Nanobody variants against HNS binding protein

The target is HNS binding protein.

Target sequence: MTFAEELRQIAKESQDKVANDFISIFRKVAIAAAENGKDAVNMAVSEKEYEEGNRAKISEFLRAEKFTSFTWNYDWQESKPMLYVKF

Starting nanobody: EVQLLESGGGEVQPGGSLRLSCAASGFTFSDYPMSWYRQAPGKQREWVSTIDEGGLTYYAESVKGRFTISRDNAKNTLYLQMSSLRAEDTAVYYCAKEPKSGSPTGYEDEDYWGQGTLVTVKP

In silico complex, binder last:
Amino acid sequence: MTFAEELRQIAKESQDKVANDFISIFRKVAIAAAENGKDAVNMAVSEKEYEEGNRAKISEFLRAEKFTSFTWNYDWQESKPMLYVKF
Amino acid sequence: EVQLLESGGGEVQPGGSLRLSCAASGFTFSDYPMSWYRQAPGKQREWVSTIDEGGLTYYAESVKGRFTISRDNAKNTLYLQMSSLRAEDTAVYYCAKEPKSGSPTGYEDEDYWGQGTLVTVKP
């Protein structure tokens, strides 16, 4: 393993941890919305999840799970990043 | 050993308010996401709300705007402020320690629950 390969592995492991945190809470929020008759969620995400590399990883997960309509937004009134997912 | 002790339940009229508390011990409270769940008679346990280690909050659609989750890491205590209570909110409410941040989705640690506190909203 080259040093560059090692650095890429470290970065991947960090992004996997962030994605796991997102998946855990997303499942709860989405299931509750579906049980309440909704066809979408609009949820806050952490600043860490909103970082470009982490957003890319989360978006990859959403596509792999067949969520084809989702949008990253910023709520300027509440000063927090948001993720909208239609299902 | 992990211990979670809920309190604050009781009877209330529709539209009323209650504040639930959960005293936690046996783990580093500030390192873990914490949740509230509830179970009505004859129904499956349902997720109510989560607060993560950094204080970001999430709510089930059915309670959004009426319930507020919070934590006091200095007191190792989780709270749920409930307002605008409805008959369908009647349930035993449970405090839960969620898996540590970064854990795989394999659901390790999700089995730590309190004994529950009963909330009854009169019809």

Every structure and every change in binding described here comes from prediction, not from measurement.

The first variant is Ser103→Asn + Pro104→Gly in the nanobody's CDR3, numbering each chain sequentially. Ser103 grazes target Asn20 and Asp21, and Pro104 grazes only Asn20. The pair is predicted to impair binding severely. No reliable bound arrangement emerges, and the faint original contacts do not explain why. The starting design remains the running best.

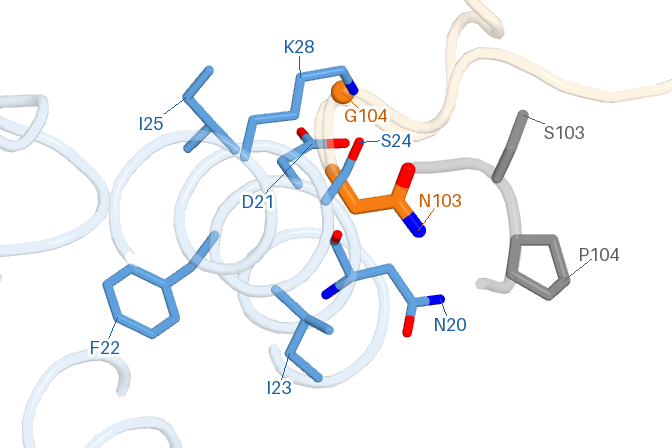
Ser103→Asn + Pro104→Gly is laid onto the earlier pose near target Asn20, Asp21 and Ser24, with old side chains gray, new ones orange and target residues blue. Each close-up shows one of several predicted models, with close polar atoms joined by dashes; the description keeps to bonds found in a majority of the models.

Thr50→Val + Tyr58→Ile changes CDR2, where Thr50 rests against target Ile25 and Tyr58 covers target Ile25, Val29 and Met43. This variant is a far poorer predicted binder. It cannot be placed on the target with confidence. Both new side chains are hydrophobic, so the patch may need a particular shape as well as nonpolar surface, though the effects of the two mutations cannot be separated.

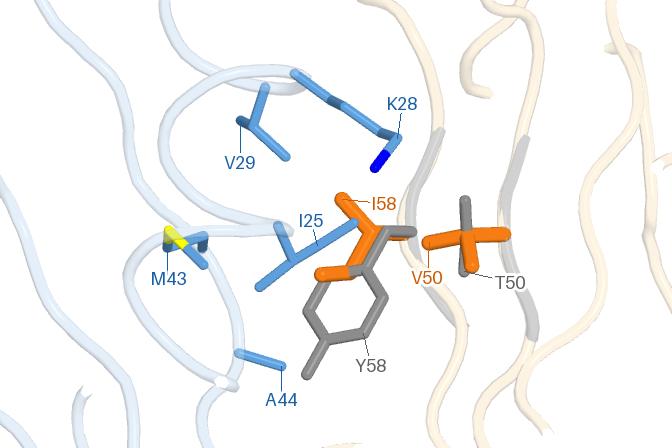
Thr50→Val + Tyr58→Ile is overlaid on the earlier pose beside target Ile25, Val29 and Met43.

Pro104→Ala alone replaces the CDR3 proline that brushes target Asn20. The mutation is predicted to improve binding and joins the running best. Ala104 has no lasting target contact, but two hydrogen bonds appear elsewhere: from binder Tyr58 to the backbone of target Ala44, and from the backbone of binder Ser101 to target Asp21. Removing the rigid proline may let the loop and its neighbors settle more comfortably.

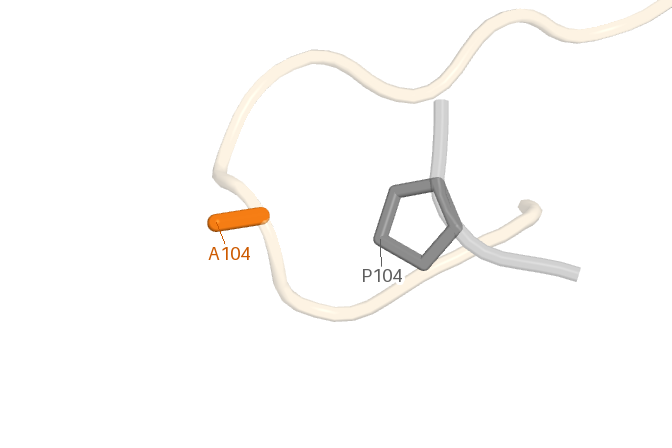
Pro104→Ala is shown with the old binder laid onto the new pose and no target residue close enough to draw.

Ser101→Met alters a CDR3 residue that lies against target Lys17 and hydrogen bonds to target Asp21 through both backbone and side chain. The calculation disfavors it, and Ser101 stays. Methionine keeps the backbone bond and spreads over target Asn20, Asp21 and Ser24. A long nonpolar side chain is probably a poor match for this polar stretch of helix.

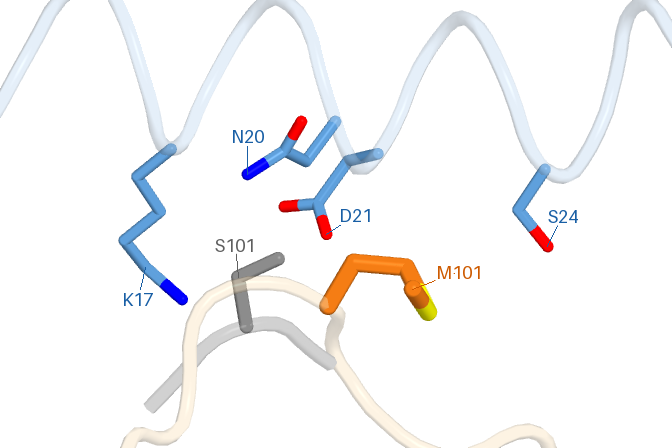
Ser101→Met is shown with target Lys17, Asn20, Asp21 and Ser24.

Leu56→Phe enlarges the CDR2 side chain that sits on target Ala44, Val45 and Ser46. It is predicted to be very harmful and is set aside. Phenylalanine reaches the same three residues, but the nanobody shifts. Binder Tyr58 loses its contact with target Val29 and its bond to Ala44, and binder Ser101 loses its backbone bond to target Asp21. The ring seems to fit only at the expense of the rest of the interface.

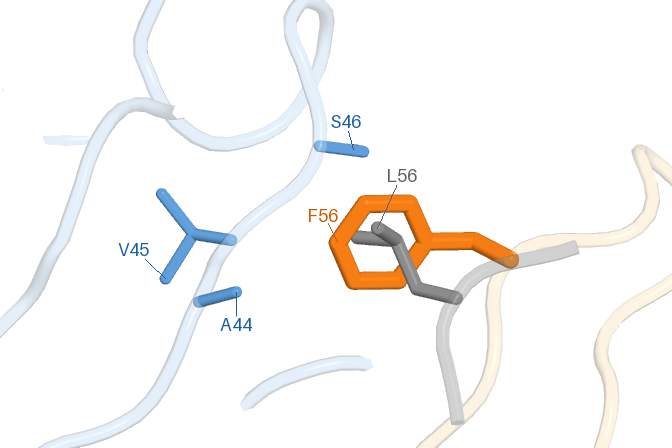
Leu56→Phe is shown against target Ala44, Val45 and Ser46.

Asp52→Lys + Tyr107→Asp changes two residues with only glancing contacts, Asp52 in CDR2 with target Ile25 and Tyr107 in CDR3 with target Asn20. The result is a better predicted binder, and both mutations are carried forward. Lys52 just reaches target Glu49, while Asp107 has no steady partner. Binder Tyr37 gains a hydrogen bond to target Lys28, although binder Leu56 leaves target Ala44 and the backbone bond from binder Ser101 to target Asp21 lapses. A positive charge near Glu49 is a plausible benefit, but neither mutation is tested alone.

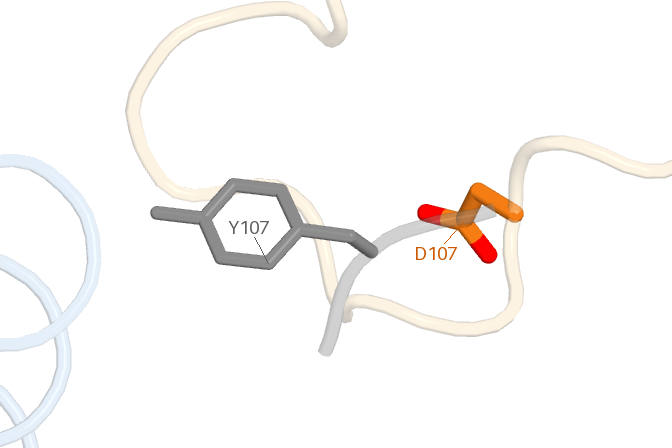
Tyr107→Asp is shown with the old binder laid onto the new pose and no target residue in drawing range.

Glu98→His replaces the CDR3 residue that forms a salt bridge with target Lys28. It is strongly disfavored by the calculation, so Glu98 is kept. The variant has no dependable docked structure. Histidine cannot supply a negative charge to meet the lysine, which suggests that this ion pair anchors the complex.

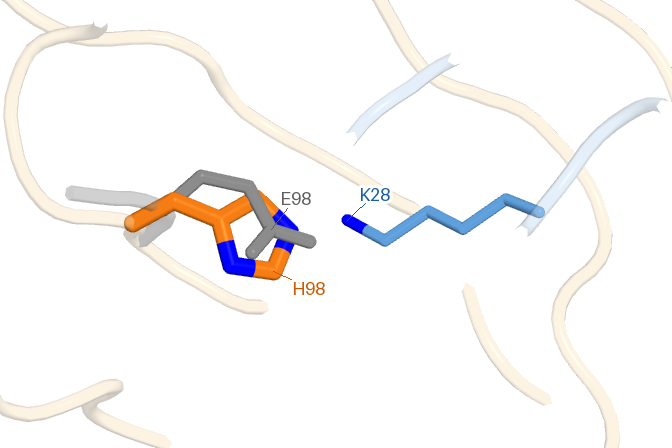
Glu98→His is overlaid on the earlier pose next to target Lys28.

Tyr58→Phe removes the hydroxyl from a CDR2 residue that touches target Ile25, Val29, Met43 and Ala44 and hydrogen bonds to the Ala44 backbone. The mutation is predicted to impair binding and is dropped. The ring still covers the first three residues, and binder Leu56 regains contact with Ala44, but the hydrogen bond is gone. The hydroxyl probably matters because it ties the ring to the target's strand.

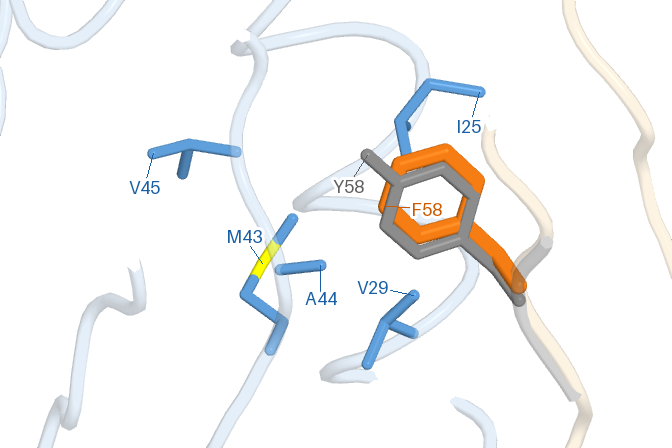
Tyr58→Phe is shown among target Ile25, Val29, Met43 and Ala44.

Ser35→Asn lengthens a CDR1 residue in marginal contact with target Lys28. It is predicted to be helpful and enters the running best. Asn35 is still only at the fringe of Lys28, and the differences lie elsewhere. Binder Pro33 and Lys52 now lean on target Ile25, and binder Leu56 on target Ala44. Hydrogen bonds from binder Tyr37 to target Lys28 and from the binder Gly102 backbone to target Asp21 disappear. The benefit may come indirectly, from closer packing nearby.

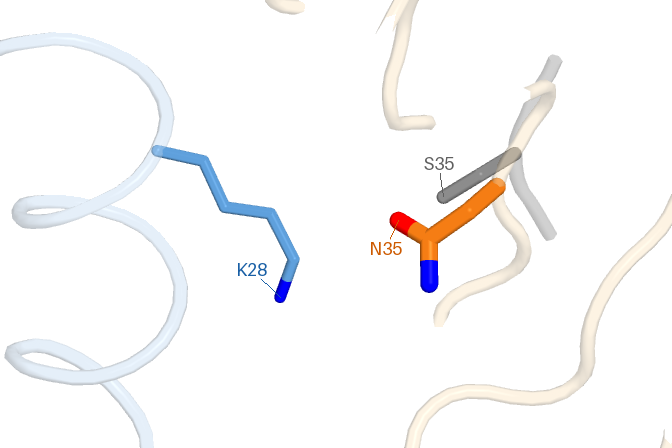
Ser35→Asn is shown beside target Lys28.

Ala104→Thr puts a branched, polar side chain at a CDR3 position with no persistent target contact. It is predicted to be harmless but brings no gain, so Ala104 stays. Threonine also remains clear of the target, which probably leaves room for its extra bulk.

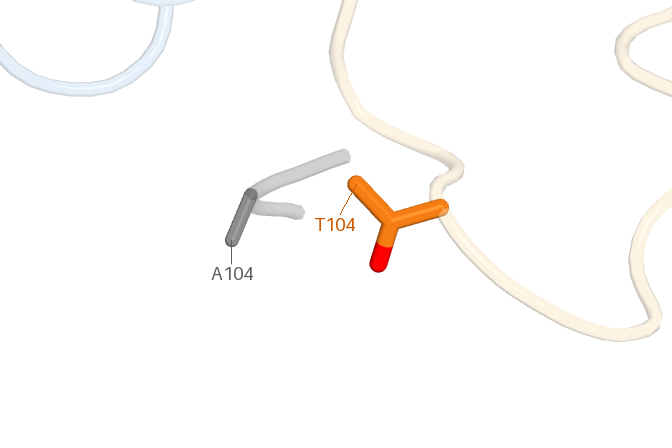
Ala104→Thr is shown with the old binder laid onto the new pose and no target residue near enough to appear.

Tyr58→Arg + Ser101→Thr changes CDR2 and CDR3 together. Tyr58 covers target Ile25, Val29 and Met43 and bonds to the Ala44 backbone, while Ser101 touches target Lys17 and bonds through its own backbone to Asp21. The pair is predicted to impair binding greatly and is discarded. No trustworthy complex is obtained. A charge on the hydrophobic patch is a likely cause, though the threonine may contribute.

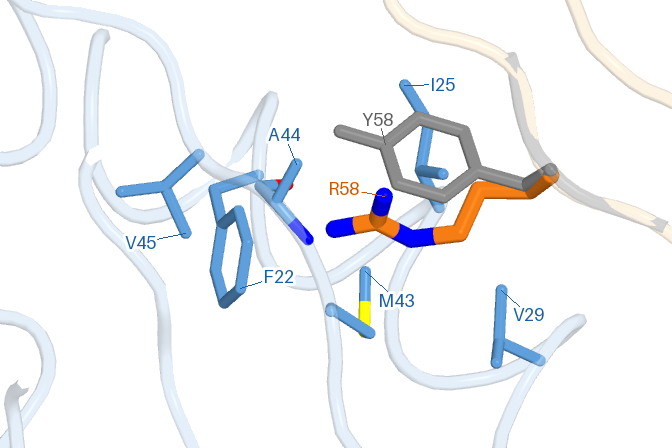
Tyr58→Arg is overlaid on the earlier pose among target Phe22, Ile25, Val29, Met43 and Ala44.

Ser103→Thr adds a methyl group to a CDR3 residue that now has no regular contact with the target. Predicted binding is about the same, and the running best is unchanged. Threonine finds no partner either, so a small hydroxyl side chain of either shape seems acceptable.

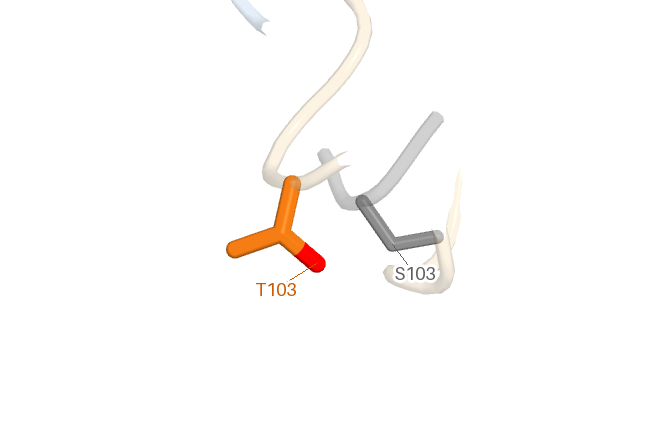
Ser103→Thr is shown with no target residue close enough to draw.

Ala104→Gly removes a CDR3 side chain that stands clear of the target. The calculation neither favors nor disfavors it, and alanine is retained. Glycine likewise makes no stable contact. With alanine, threonine and glycine all comparable, the earlier gain here probably came from losing proline. This also casts suspicion on Asn103 in the first variant, although that pair was tried in a different background.

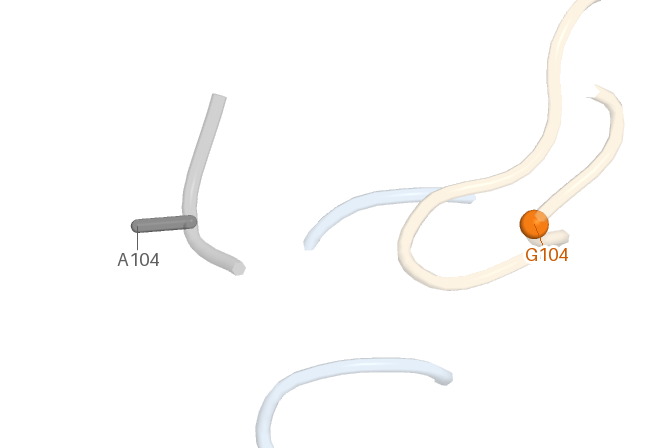
Ala104→Gly is shown with the old binder laid onto the new pose and no target residue within range.

Leu56→Val + Ser103→Asp shortens the CDR2 residue lying across target Ala44, Val45 and Ser46 and adds a charge at a CDR3 position without a steady partner. The variant is a poorer predicted binder and is not kept. Val56 reaches only Ala44, and Asp103 stays off the target. The reduced packing could explain the result, but an effect of the aspartate cannot be excluded.

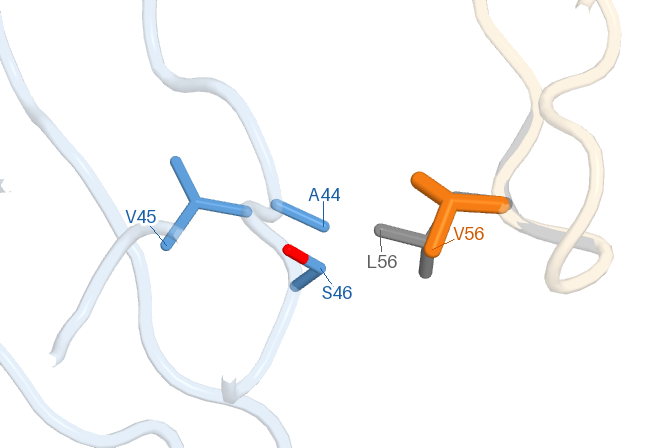
Leu56→Val is shown against target Ala44, Val45 and Ser46.

Ser101→Asn replaces the CDR3 serine that touches target Lys17 and makes a backbone hydrogen bond to target Asp21. The mutation is predicted to be harmless, with no advantage, and Ser101 remains. Asparagine only skims those two residues, and the contacts do not explain why losing the bond costs so little. Taken with the methionine result, this suggests that a compact polar side chain suits the site.

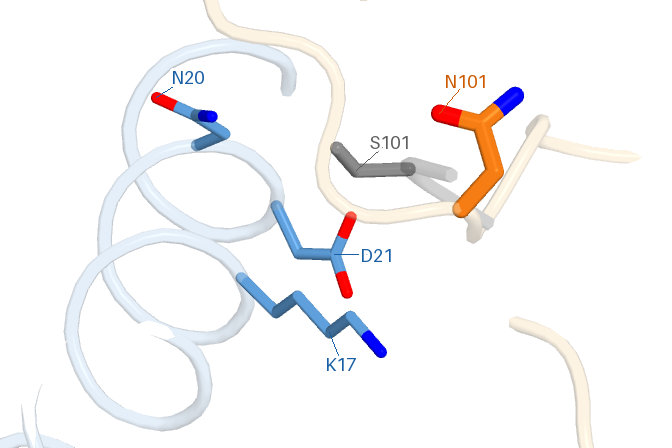
Ser101→Asn is shown with target Lys17, Asn20 and Asp21.

Pro33→Met changes a CDR1 residue that rests on target Ile25. It is predicted to be harmful, so the proline stays. Methionine still meets Ile25 and binder Tyr58 gains contact with target Ala44, but binder Lys52 comes off Ile25 and binder Glu53 ends up close to target Asp21. Repulsion between those two acids, together with the lost packing, may account for the decline.

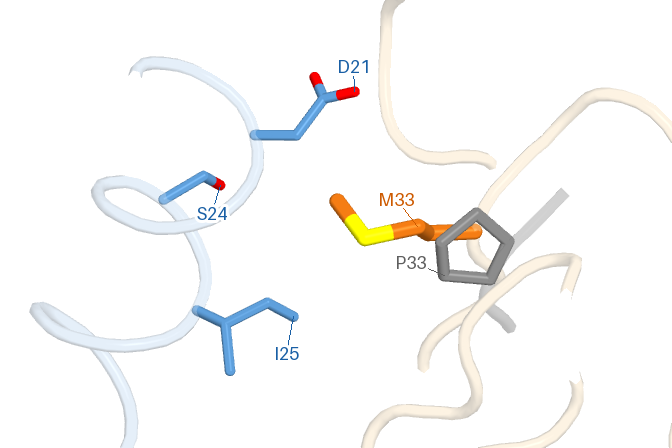
Pro33→Met is shown near target Asp21, Ser24 and Ile25.

Leu56→Lys puts a charge on the CDR2 position that spans target Ala44, Val45 and Ser46. This is a much poorer predicted binder, and Leu56 is retained. The calculation finds no convincing placement for the variant. Lysine would probably have to shed water against a surface that offers no opposite charge in return.

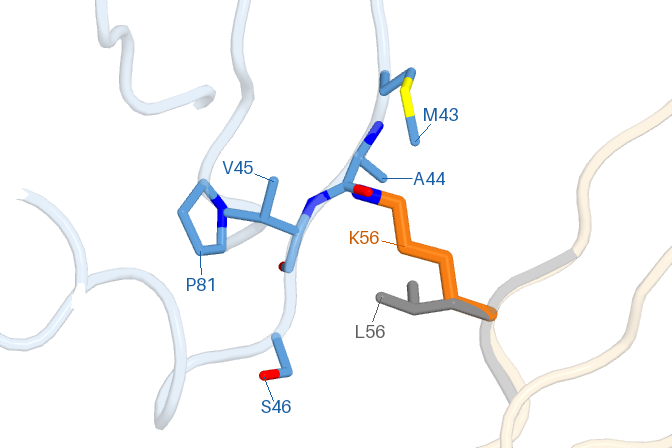
Leu56→Lys is overlaid on the earlier pose by target Met43, Ala44, Val45, Ser46 and Pro81.

Tyr58→His + Thr105→Val alters the CDR2 tyrosine that covers target Ile25, Val29 and Met43 and bonds to the Ala44 backbone, along with a CDR3 threonine that has no lasting contact. The pair is disfavored by the calculation and left out. His58 keeps the three hydrophobic contacts but lacks the hydrogen bond, Val105 stays free of the target, and binder Pro33 loses touch with target Ile25. The resemblance to the phenylalanine variant points to the missing bond, though the histidine is not tested alone.

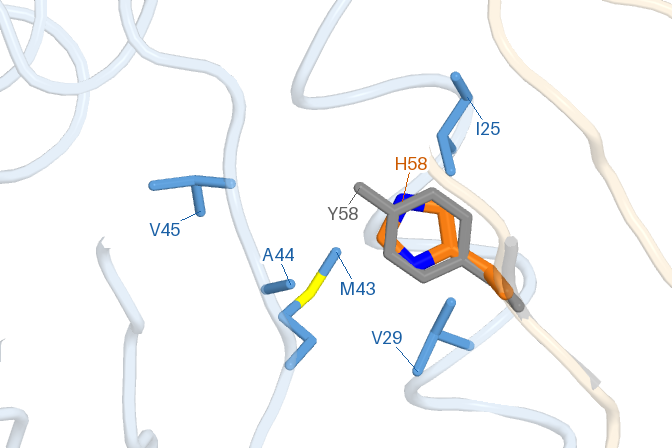
Tyr58→His is shown among target Ile25, Val29, Met43 and Ala44.

The best design overall carries Ser35→Asn + Asp52→Lys + Pro104→Ala + Tyr107→Asp. It is a far better predicted binder than the start, and its interface is modelled with confidence.

Final nanobody: EVQLLESGGGEVQPGGSLRLSCAASGFTFSDYPMNWYRQAPGKQREWVSTIKEGGLTYYAESVKGRFTISRDNAKNTLYLQMSSLRAEDTAVYYCAKEPKSGSATGDEDEDYWGQGTLVTVKP

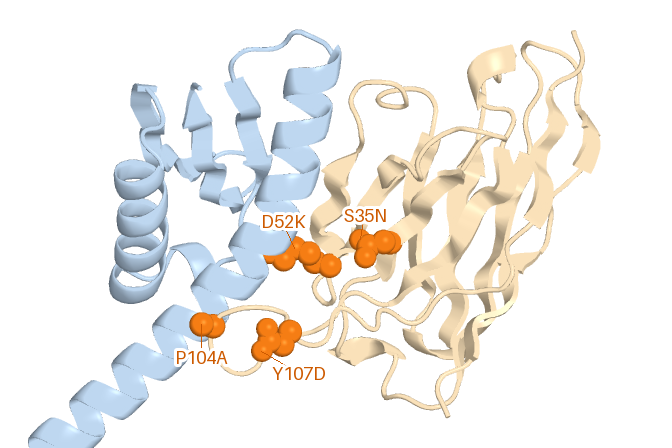
The whole final complex is shown with the target pale blue, the binder pale orange and the side chains that differ from the start as orange spheres.

The predictions favor a binder that covers the target's hydrophobic patch of Ile25, Val29 and Met43 with closely fitting side chains. Tyrosine is preferred at binder position 58, where it supplies both a ring for the patch and a hydrogen bond to the backbone of target Ala44. Position 56 favors a medium aliphatic side chain, leucine, across target Ala44 to Ser46. Binder Pro33, Thr50 and Lys52 gather around target Ile25, and asparagine at position 35 appears to support that packing. In the framework, Trp47 lies on target Lys28, Val29 and Ala32, and Glu61 on target Asn36 and Lys38, though neither binder residue is varied.

Around this core, the predictions favor complementary charges and polar groups. In the final model, binder Glu98 pairs with target Lys28 and hydrogen bonds to target Ser24, while binder Lys52 forms a salt bridge with target Glu49. Binder position 101 suits serine or asparagine beside target Lys17 and Asp21, and position 104 accepts alanine, threonine or glycine. The calculations argue against losing the binder's acid at 98 or hydroxyl at 58, placing an aromatic ring or a positive charge at 56, using methionine at 33 or 101, and keeping proline at 104.